# Fitting a helical minibinder to a hydrophobic site with polar edges

A patch of exposed leucine, valine and tryptophan poses a chemical problem: a binder must cover the nonpolar surface while accommodating the charged and polar groups around it. Our example is a polyketide cyclase / dehydrase and lipid transport protein from Atopomonas, possibly a single domain of it, paired with an 87-residue helical minibinder. All structures and binding outcomes here are computed predictions, not measurements.

Target sequence: MPCPEGFIRIHSQAEIACSPAELFHYVTTPARWKEWHHSSLRTGPGAEQPLGVGARFEEDIRAGAVNAHLHWHVDHVQPEQCWIARADGTLGIELTLRYDFTNAPNGVLFQRTLDYRSRHPLLHWLHRLVLRHKVEKESAQALRELQKQIAQGMHR

Starting binder: SKKRREVREKLAKRYAKIYAKIDDSPDLSDDIKAQQVQELIKSFDERAAKYKAAPDREEFLEELEEEDEAVEKRLLKELDKVIEENR

Predicted starting complex, target first:
């Protein structure tokens, strides 16, 4: 899936030592994102279980030092293979988040693709100059924390 | 206009430098950084609104640029104080 013009793409991946069903269940439950993704501060009601197509929920995030509030909806679900959600938010933020799940020798290859932009003039320049790098680091750290949570059985 | 767009871009770059100083500070907690950035974004919006409202003539845009320099200096001084208080 090509990155839309004017968007920044952040891609991260990791092999996770669990079944596709367990991983899919865990990462598609947005109320639990804060357990492995530090940028997710909290979610509004209705996000405490795996979400399917048409589900909507809210989220507060902090990316770098920037707080934002997001309104999400789930666009596409192929159970245990693909999950796609989109958000609009404060500061002119637009996001597409894609999860891909592929069998791997010792578990699942989990791929997380984030396409985002901000229409806010200051944020536009911040992401182009410095903040993109910070988002890349936070995204990679999130996948390392996900591996840790799964290895400790905390996802259950 | 082209001139108005150029001065707005320059404003965004001034504020982006201040952001970097907040974000890179080893002395500020994450909560304080986020609070400082929220205030920075609010200040940016207030300045940007002045460019939107101003007549599209060089003398008025230049006056706003001079004000932006003064605002930038004030913001940096205030930030230095916050950093020192948290050192």
């Amino acid at each position: 899936m090509p990155c839309p013009e004017g968007f920044i793409r952040i891609h991260s991946q990791a092999e996770i030592a669990c079944s596709p069903a367990e991983l899919f269940h865990y990462v598609t439950t947005p109320a639990r994102w804060k357990e492995w993704h530090h940028s997710s501060l909290r979610t509004g009601p209705g996000a405490e279980q795996p979400l399917g197509v048409g589900a909507r929920f809210e989220e507060d995030i902090r990316a770098g030092a920037v707080n934002a509030h997001l309104h999400w909806h789930v666009d596409h679900v192929q159970p245990e293979q693909c999950w796609i959600a989109r958000a609009d938010g404060t500061l002119g933020i637009e996001l597409t988040l894609r999860y891909d799940f592929t069998n791997a020798p010792n578990g699942v290859l989990f791929q997380r693709t984030l396409d985002y932009r901000s229409r806010h003039p200051l944020l536009h320049w911040l992401h182009r100059l410095v903040l993109r790098h910070k988002v890349e680091k936070e995204s990679a750290q999130a996948l390392r924390e996900l591996q840790k949570q799964i290895a400790q059985g905390m996802h259950r | 206009s082209k001139k108005r767009r150029e001065v707005r871009e320059k404003l965004a770059k001034r504020y982006a430098k201040i952001y970097a100083k907040i974000d890179d500070s080893p002395d500020l907690s994450d909560d304080i950084k986020a609070q400082q950035v929220q205030e920075l974004i609010k200040s940016f919006d207030e300045r940007a609104a002045k460019y939107k409202a101003a007549p599209d003539r060089e003398e008025f845009l230049e006056e706003l640029e001079e004000e932006d320099e003064a605002v930038e200096k004030r913001l940096l001084k205030e930030l230095d104080k916050v950093i020192e208080e948290n050192r």

The target presents a helical stretch that includes L122, L123, W125, L126, L129, V130 and K134. Nearby are its loop residues G64, A65, L91 and H120, and its strand residues R62 and V66. The binder faces them with helices 1 and 2. Each trial modifies the current lead, initially the starting binder, and is compared with it.

## Trial 1: Position 74

We substitute R to E at position 74, in binder helix 3, where the arginine has no steady target contact. The predicted effect on binding is neutral, and the lead is unchanged. The glutamate also stays clear of the target, which probably explains why reversing the charge matters so little.

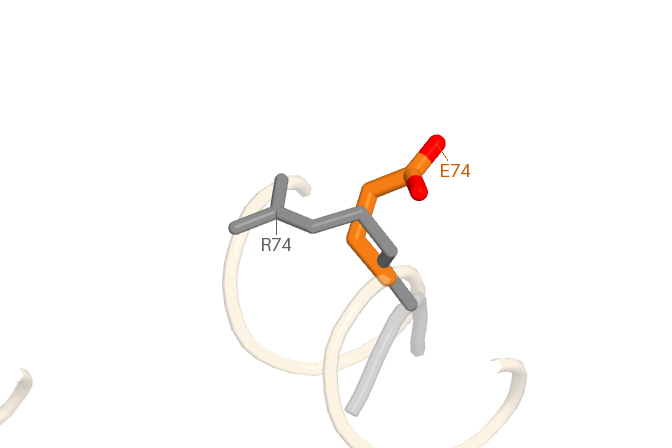
R to E at position 74, with no target residue close enough to draw; close-ups show old side chains in gray, new ones in orange and target residues in blue. In every panel, a dashed line is a polar contact in that particular model; some don't hold up in repeat predictions, and the text doesn't count them.

## Trial 2: Positions 33 and 41

Helix 2 receives K to A at position 33 and I to A at position 41. K33 only grazes target A65, while I41 rests against target L91 and L123. The modelled interface is much less stable, and neither substitution is kept. Alanine 41 touches target H120 but reaches neither leucine, and binder D31 loses its salt bridge to target R62. Lost hydrophobic packing is a plausible cause, although the substitutions are not tested separately.

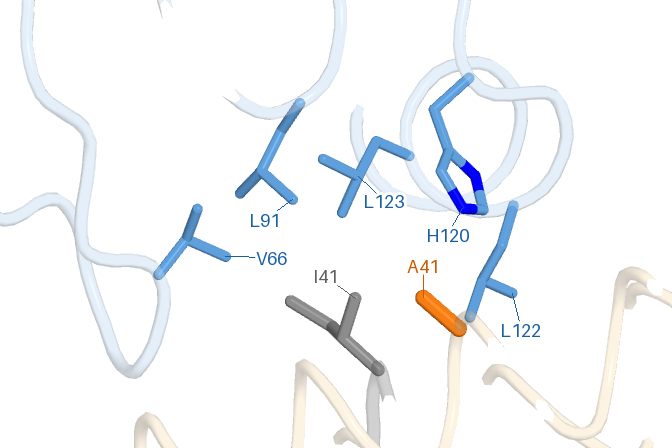
I to A at position 41, with target V66, L91, H120, L122 and L123.

## Trial 3: Positions 23 and 63

Here we make D to E at position 23, in helix 1, and E to A at position 63, in helix 3. D23 forms a salt bridge with target K134; E63 has no steady target contact. The variant is predicted to bind more avidly and becomes the current lead, carrying both substitutions.

E23 keeps the salt bridge, hydrogen-bonds to the backbone of target A65, and lies against target G64, A65, V130 and K134. Its extra methylene may supply useful reach. Position 63 remains out of contact, but a contribution from it cannot be excluded.

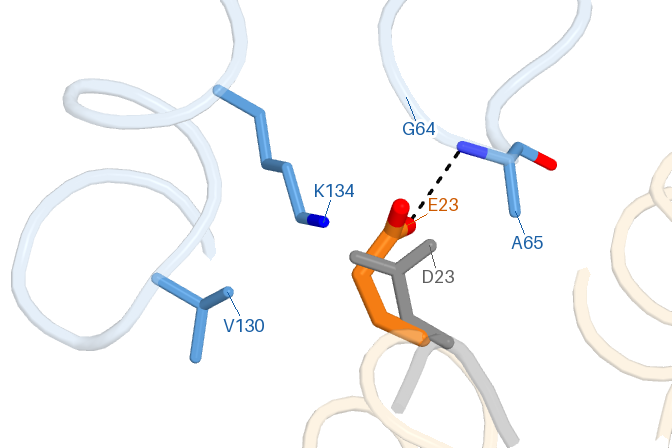
D to E at position 23, with target G64, A65, V130 and K134.

## Trial 4: Position 19

The substitution is Y to L at position 19, where the helix 1 tyrosine contacts target V66, L126 and V130. Judged against the current lead, the predicted effect is a reduction in binding, so tyrosine stays. Leucine touches only target L122 and L126, and binder E23 loses its salt bridge. The shorter side chain seems unable to span the gap between the target's helix and strand.

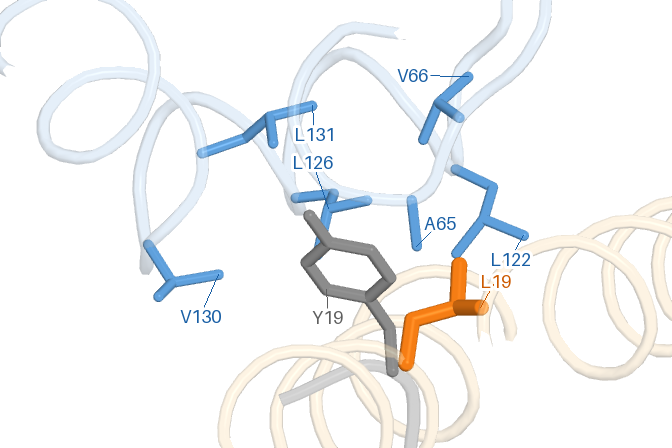
Y to L at position 19, with target A65, V66, L122, L126, V130 and L131.

## Trial 5: Positions 12 and 24

Helix 1 takes A to K at position 12 and D to T at position 24. A12 sits against target W125, and D24 brushes target V130 and K134. The computed effect on binding is detrimental, and the pair is dropped. K12 contacts target P121 and W125, binder E9 leaves that tryptophan, and T24 has no steady contact. Either a charge beside nonpolar surface or the loss of an acid near target K134 could be responsible.

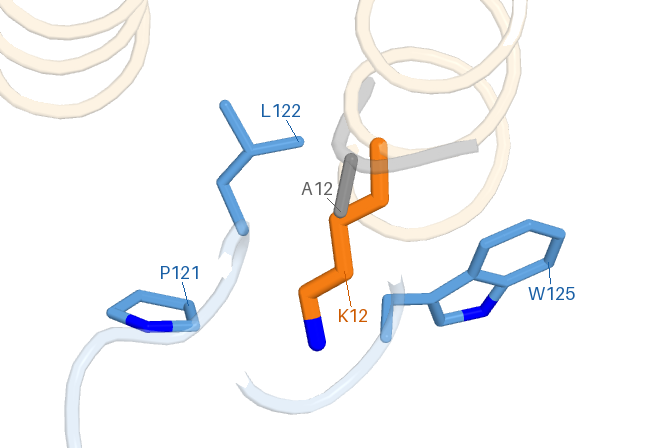
A to K at position 12, with target P121, L122 and W125.

## Trial 6: Positions 16 and 33

We combine A to F at position 16, in helix 1, with K to M at position 33. In the current lead, A16 touches target W125 and K33 skims target A65. The interface is predicted to be far less stable, so the lead stands. F16 meets target L126, L129 and V130, but both it and binder K13 are now off the tryptophan. M33 remains marginal. The ring may be too bulky here, though the methionine is not ruled out.

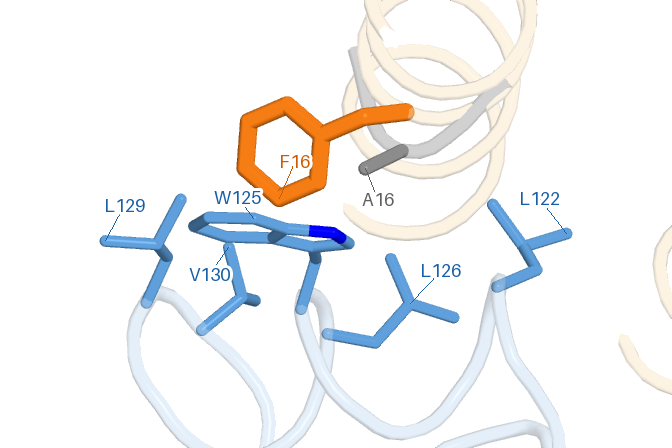
A to F at position 16, with target L122, W125, L126, L129 and V130.

## Trial 7: Positions 19 and 23

The substitutions are Y to F at position 19 and E to Q at position 23. Y19 lies on target V66, L126 and V130, while E23 engages target K134, V130 and the G64–A65 loop. This variant is expected to bind less avidly than the current lead and is set aside. F19 contacts target V66, L126 and L131. Q23 hydrogen-bonds to the backbone of target G64 but cannot form the salt bridge. The missing charge, the missing hydroxyl or both may account for the loss.

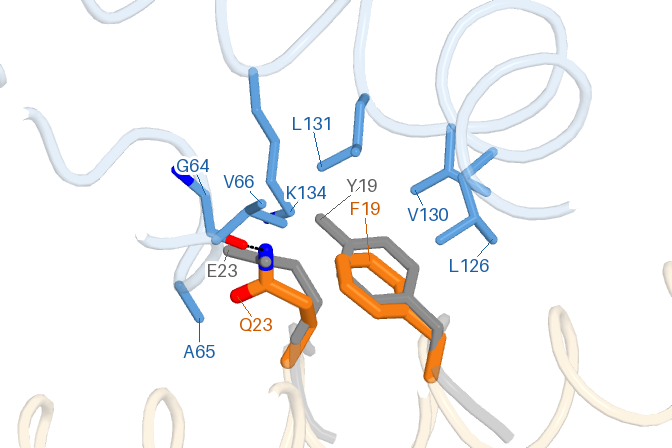
Y to F at position 19 and E to Q at position 23, with target G64, A65, V66, L126, V130, L131 and K134.

## Trial 8: Position 45

Next is D to L at position 45, where the helix 2 aspartate hydrogen-bonds to target H120. Relative to the current lead, predicted binding falls sharply, and aspartate is retained. Leucine cannot make that bond and scarcely reaches target L123. Binder K13, Y15 and A16 also lose contacts, suggesting that this polar link helps position the whole binder.

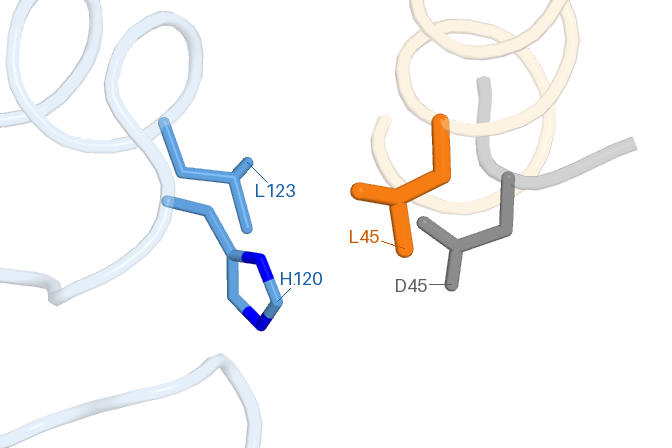
D to L at position 45, with target H120 and L123.

## Trial 9: Position 31

We substitute D to Q at position 31, in helix 2, where the aspartate forms a salt bridge with target R62. The predicted effect on binding is unfavorable, so D31 stays. Glutamine makes no steady target contact. Polarity alone appears insufficient, probably because the arginine is best matched by a negative charge.

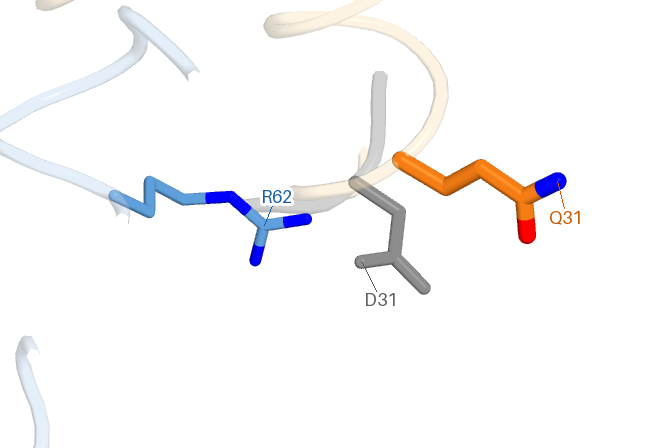
D to Q at position 31, with target R62.

## Trial 10: Position 12

A to G at position 12 removes the methyl group that rests on target W125. The modelled interface is about as stable as before, and the lead keeps alanine. Glycine only brushes target L122 and W125, so the methyl's contact seems to contribute little.

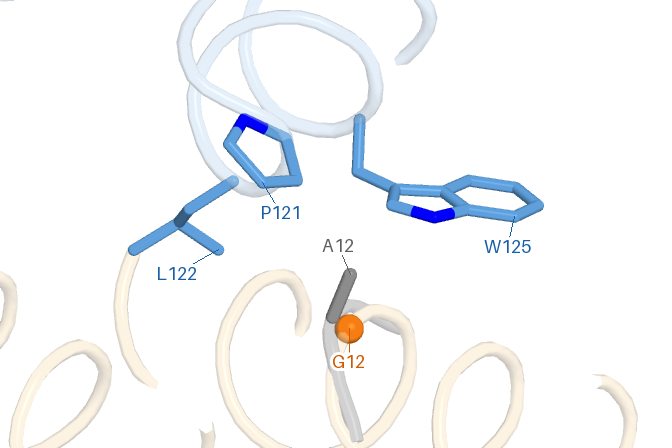
A to G at position 12, with target P121, L122 and W125.

## Trial 11: Position 16

The substitution is A to V at position 16, where alanine touches target W125. The variant is predicted to bind more avidly and becomes the current lead. Valine keeps the tryptophan contact and adds target L126 and L129. Binder I41 regains target L123, and Y19 takes over from E23 in hydrogen-bonding to the backbone of target A65. A compact, branched side chain probably fills space that alanine leaves empty.

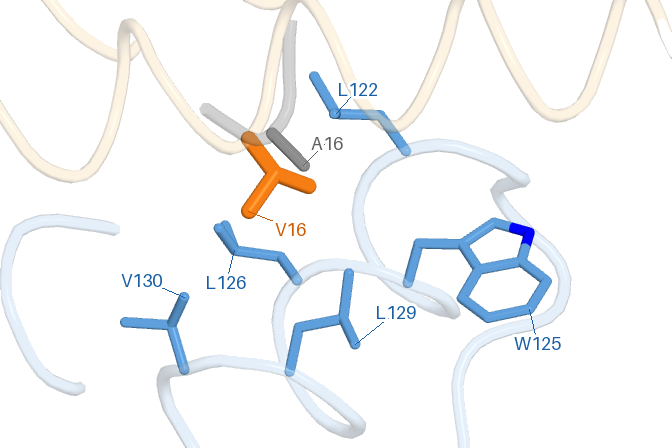
A to V at position 16, with target L122, W125, L126, L129 and V130.

## Trial 12: Position 12

One helical turn away, we make A to V at position 12, where alanine also contacts target W125. Against the current lead, the computed effect is neutral, and alanine remains. V12 touches the tryptophan, but binder E9, K13 and V16 no longer do. The added bulk seems merely to trade contacts.

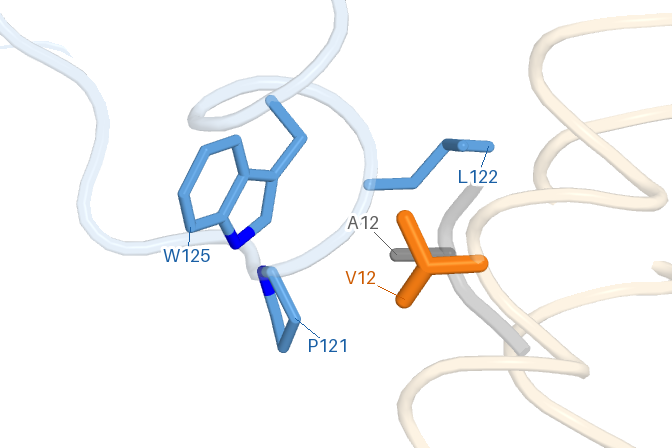
A to V at position 12, with target P121, L122 and W125.

## Trial 13: Position 37

We substitute V to E at position 37, where the helix 2 valine nestles against target A65 and V66. The predicted effect on binding is strongly detrimental, so valine is kept. Glutamate touches only target A65. Binder Y19 also loses target V66, and the D31 salt bridge breaks. A carboxylate probably pays for shedding water here without finding a compensating partner.

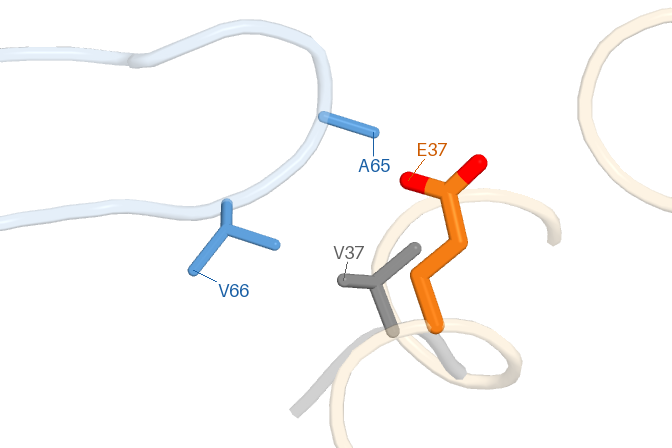
V to E at position 37, with target A65 and V66.

## Trial 14: Positions 23 and 33

This trial pairs E to N at position 23 with K to F at position 33. E23 contacts target G64 and forms the salt bridge to target K134; K33 grazes target A65. The modelled interface is much less stable, and the lead is unchanged. N23 hardly meets the target, while F33 settles against target A65 and K134. Losing the salt bridge is a likely factor, but the new ring may also disturb the fit.

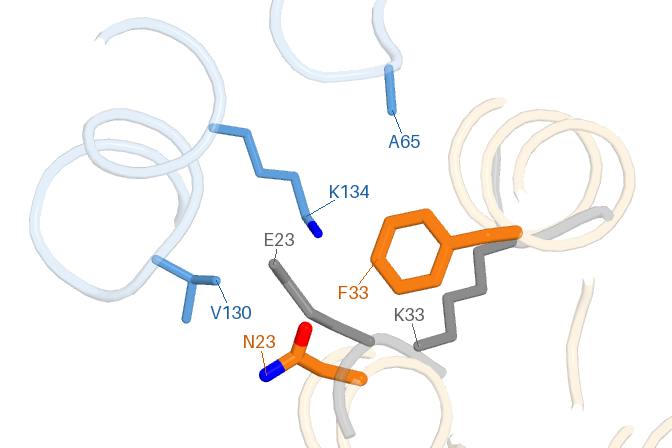
E to N at position 23 and K to F at position 33, with the old binder laid onto the new pose beside target A65, V130 and K134.

## Trial 15: Positions 16 and 31

We make V to W at position 16 and D to Q at position 31. V16 contacts target W125, L126 and L129, and D31 pairs with target R62. The variant is expected to bind far less avidly and is not carried forward. W16 keeps the valine's partners and hydrogen-bonds to the backbone of target L122, but binder E9, A12 and K13 all leave target W125. Q31 loses the salt bridge. That substitution already lowered predicted binding in trial 9, and crowding by the indole may add to the cost.

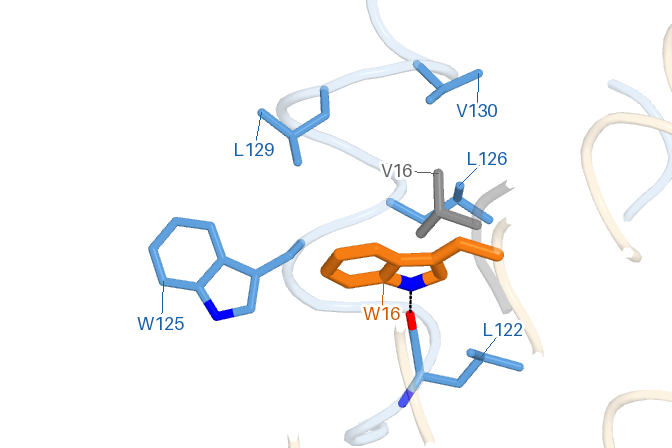
V to W at position 16, with target L122, W125, L126, L129 and V130.

## Trial 16: Positions 16 and 23

The substitutions are V to T at position 16 and E to D at position 23. V16 meets target W125, L126 and L129, while E23 meets target G64 and K134. Compared with the current lead, predicted binding is reduced, and both are dropped. T16 shifts from target W125 toward V130; D23 keeps the salt bridge but touches target A65 instead of G64. A hydroxyl among hydrophobic residues, a shorter acid or both could explain the result.

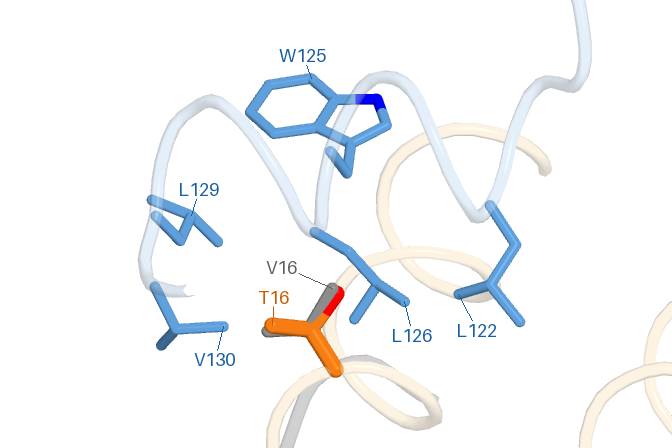
V to T at position 16, with target L122, W125, L126, L129 and V130.

## Trial 17: Positions 44 and 45

Helix 2 receives F to L at position 44 and D to N at position 45. F44 covers target H120, P121 and L122, and D45 hydrogen-bonds to that histidine. The predicted effect on binding is severely detrimental, so the lead stands. The variant cannot be placed reliably on the target, leaving no contacts to interpret. The ring, the charge or both may help anchor this end.

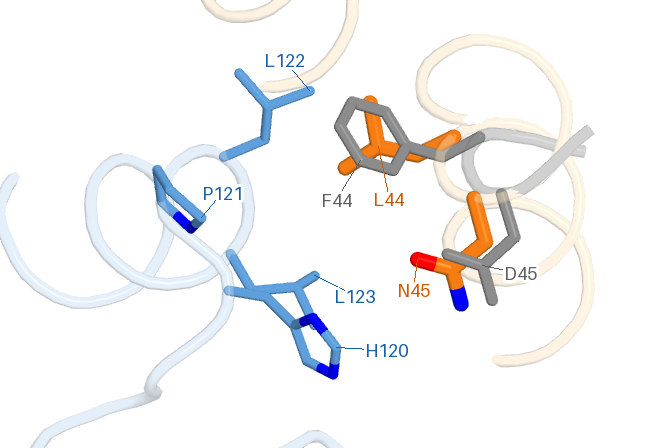
F to L at position 44 and D to N at position 45, with target H120, P121, L122 and L123.

## Trial 18: Position 30

We substitute D to N at position 30, where the helix 2 aspartate only brushes target R62. The interface is predicted to be about as stable as before, and the lead keeps aspartate. Asparagine is equally peripheral. Removing this charge probably costs little because binder D31 supplies the salt bridge.

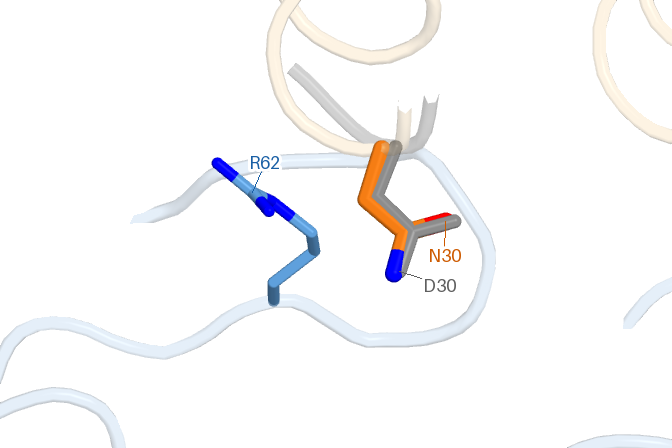
D to N at position 30, with target R62.

## What this target wants from a binder

The best design is the lead from trial 11, carrying A to V at position 16, D to E at position 23 and E to A at position 63. It is predicted to bind far better than the starting binder, and its interface is modelled with confidence.

Final binder: SKKRREVREKLAKRYVKIYAKIEDSPDLSDDIKAQQVQELIKSFDERAAKYKAAPDREEFLEALEEEDEAVEKRLLKELDKVIEENR

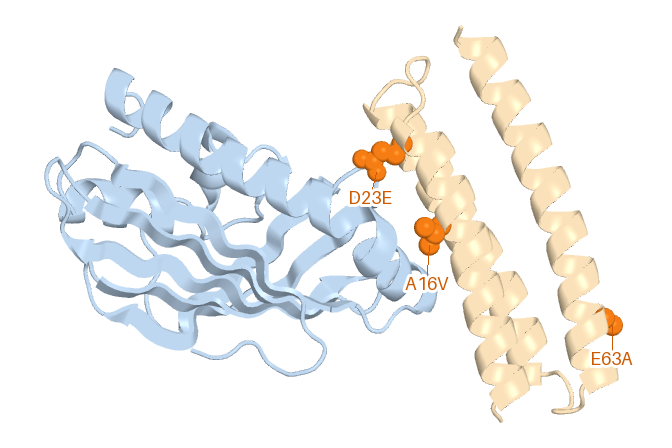
The whole final complex, with the target in pale blue, the binder in pale orange and side chains that differ from the start as orange spheres.

The predictions favor a closely fitted hydrophobic center. Binder position 16 suits a compact nonpolar residue, valine, against target W125, L126 and L129. Position 19 suits tyrosine, linking target L126 to the A65–V66 segment, and position 37 suits valine beside that segment. Binder I41, on target L91 and L123, and F44, on target H120 through L122, also look worth keeping, though each was changed only alongside another residue.

Around that center, the predictions favor binder acids with specific partners: E23 for target K134, D31 for target R62 and D45 for target H120. Binder position 12 tolerates glycine, alanine or valine, and the charge changes at positions 30 and 74 make little difference.

The predictions argue against neutralizing the paired acids, putting a charge at position 37 or shortening position 19. Less directly, they disfavor a large ring or a hydroxyl at position 16, where a good fit appears to count for more than extra bulk.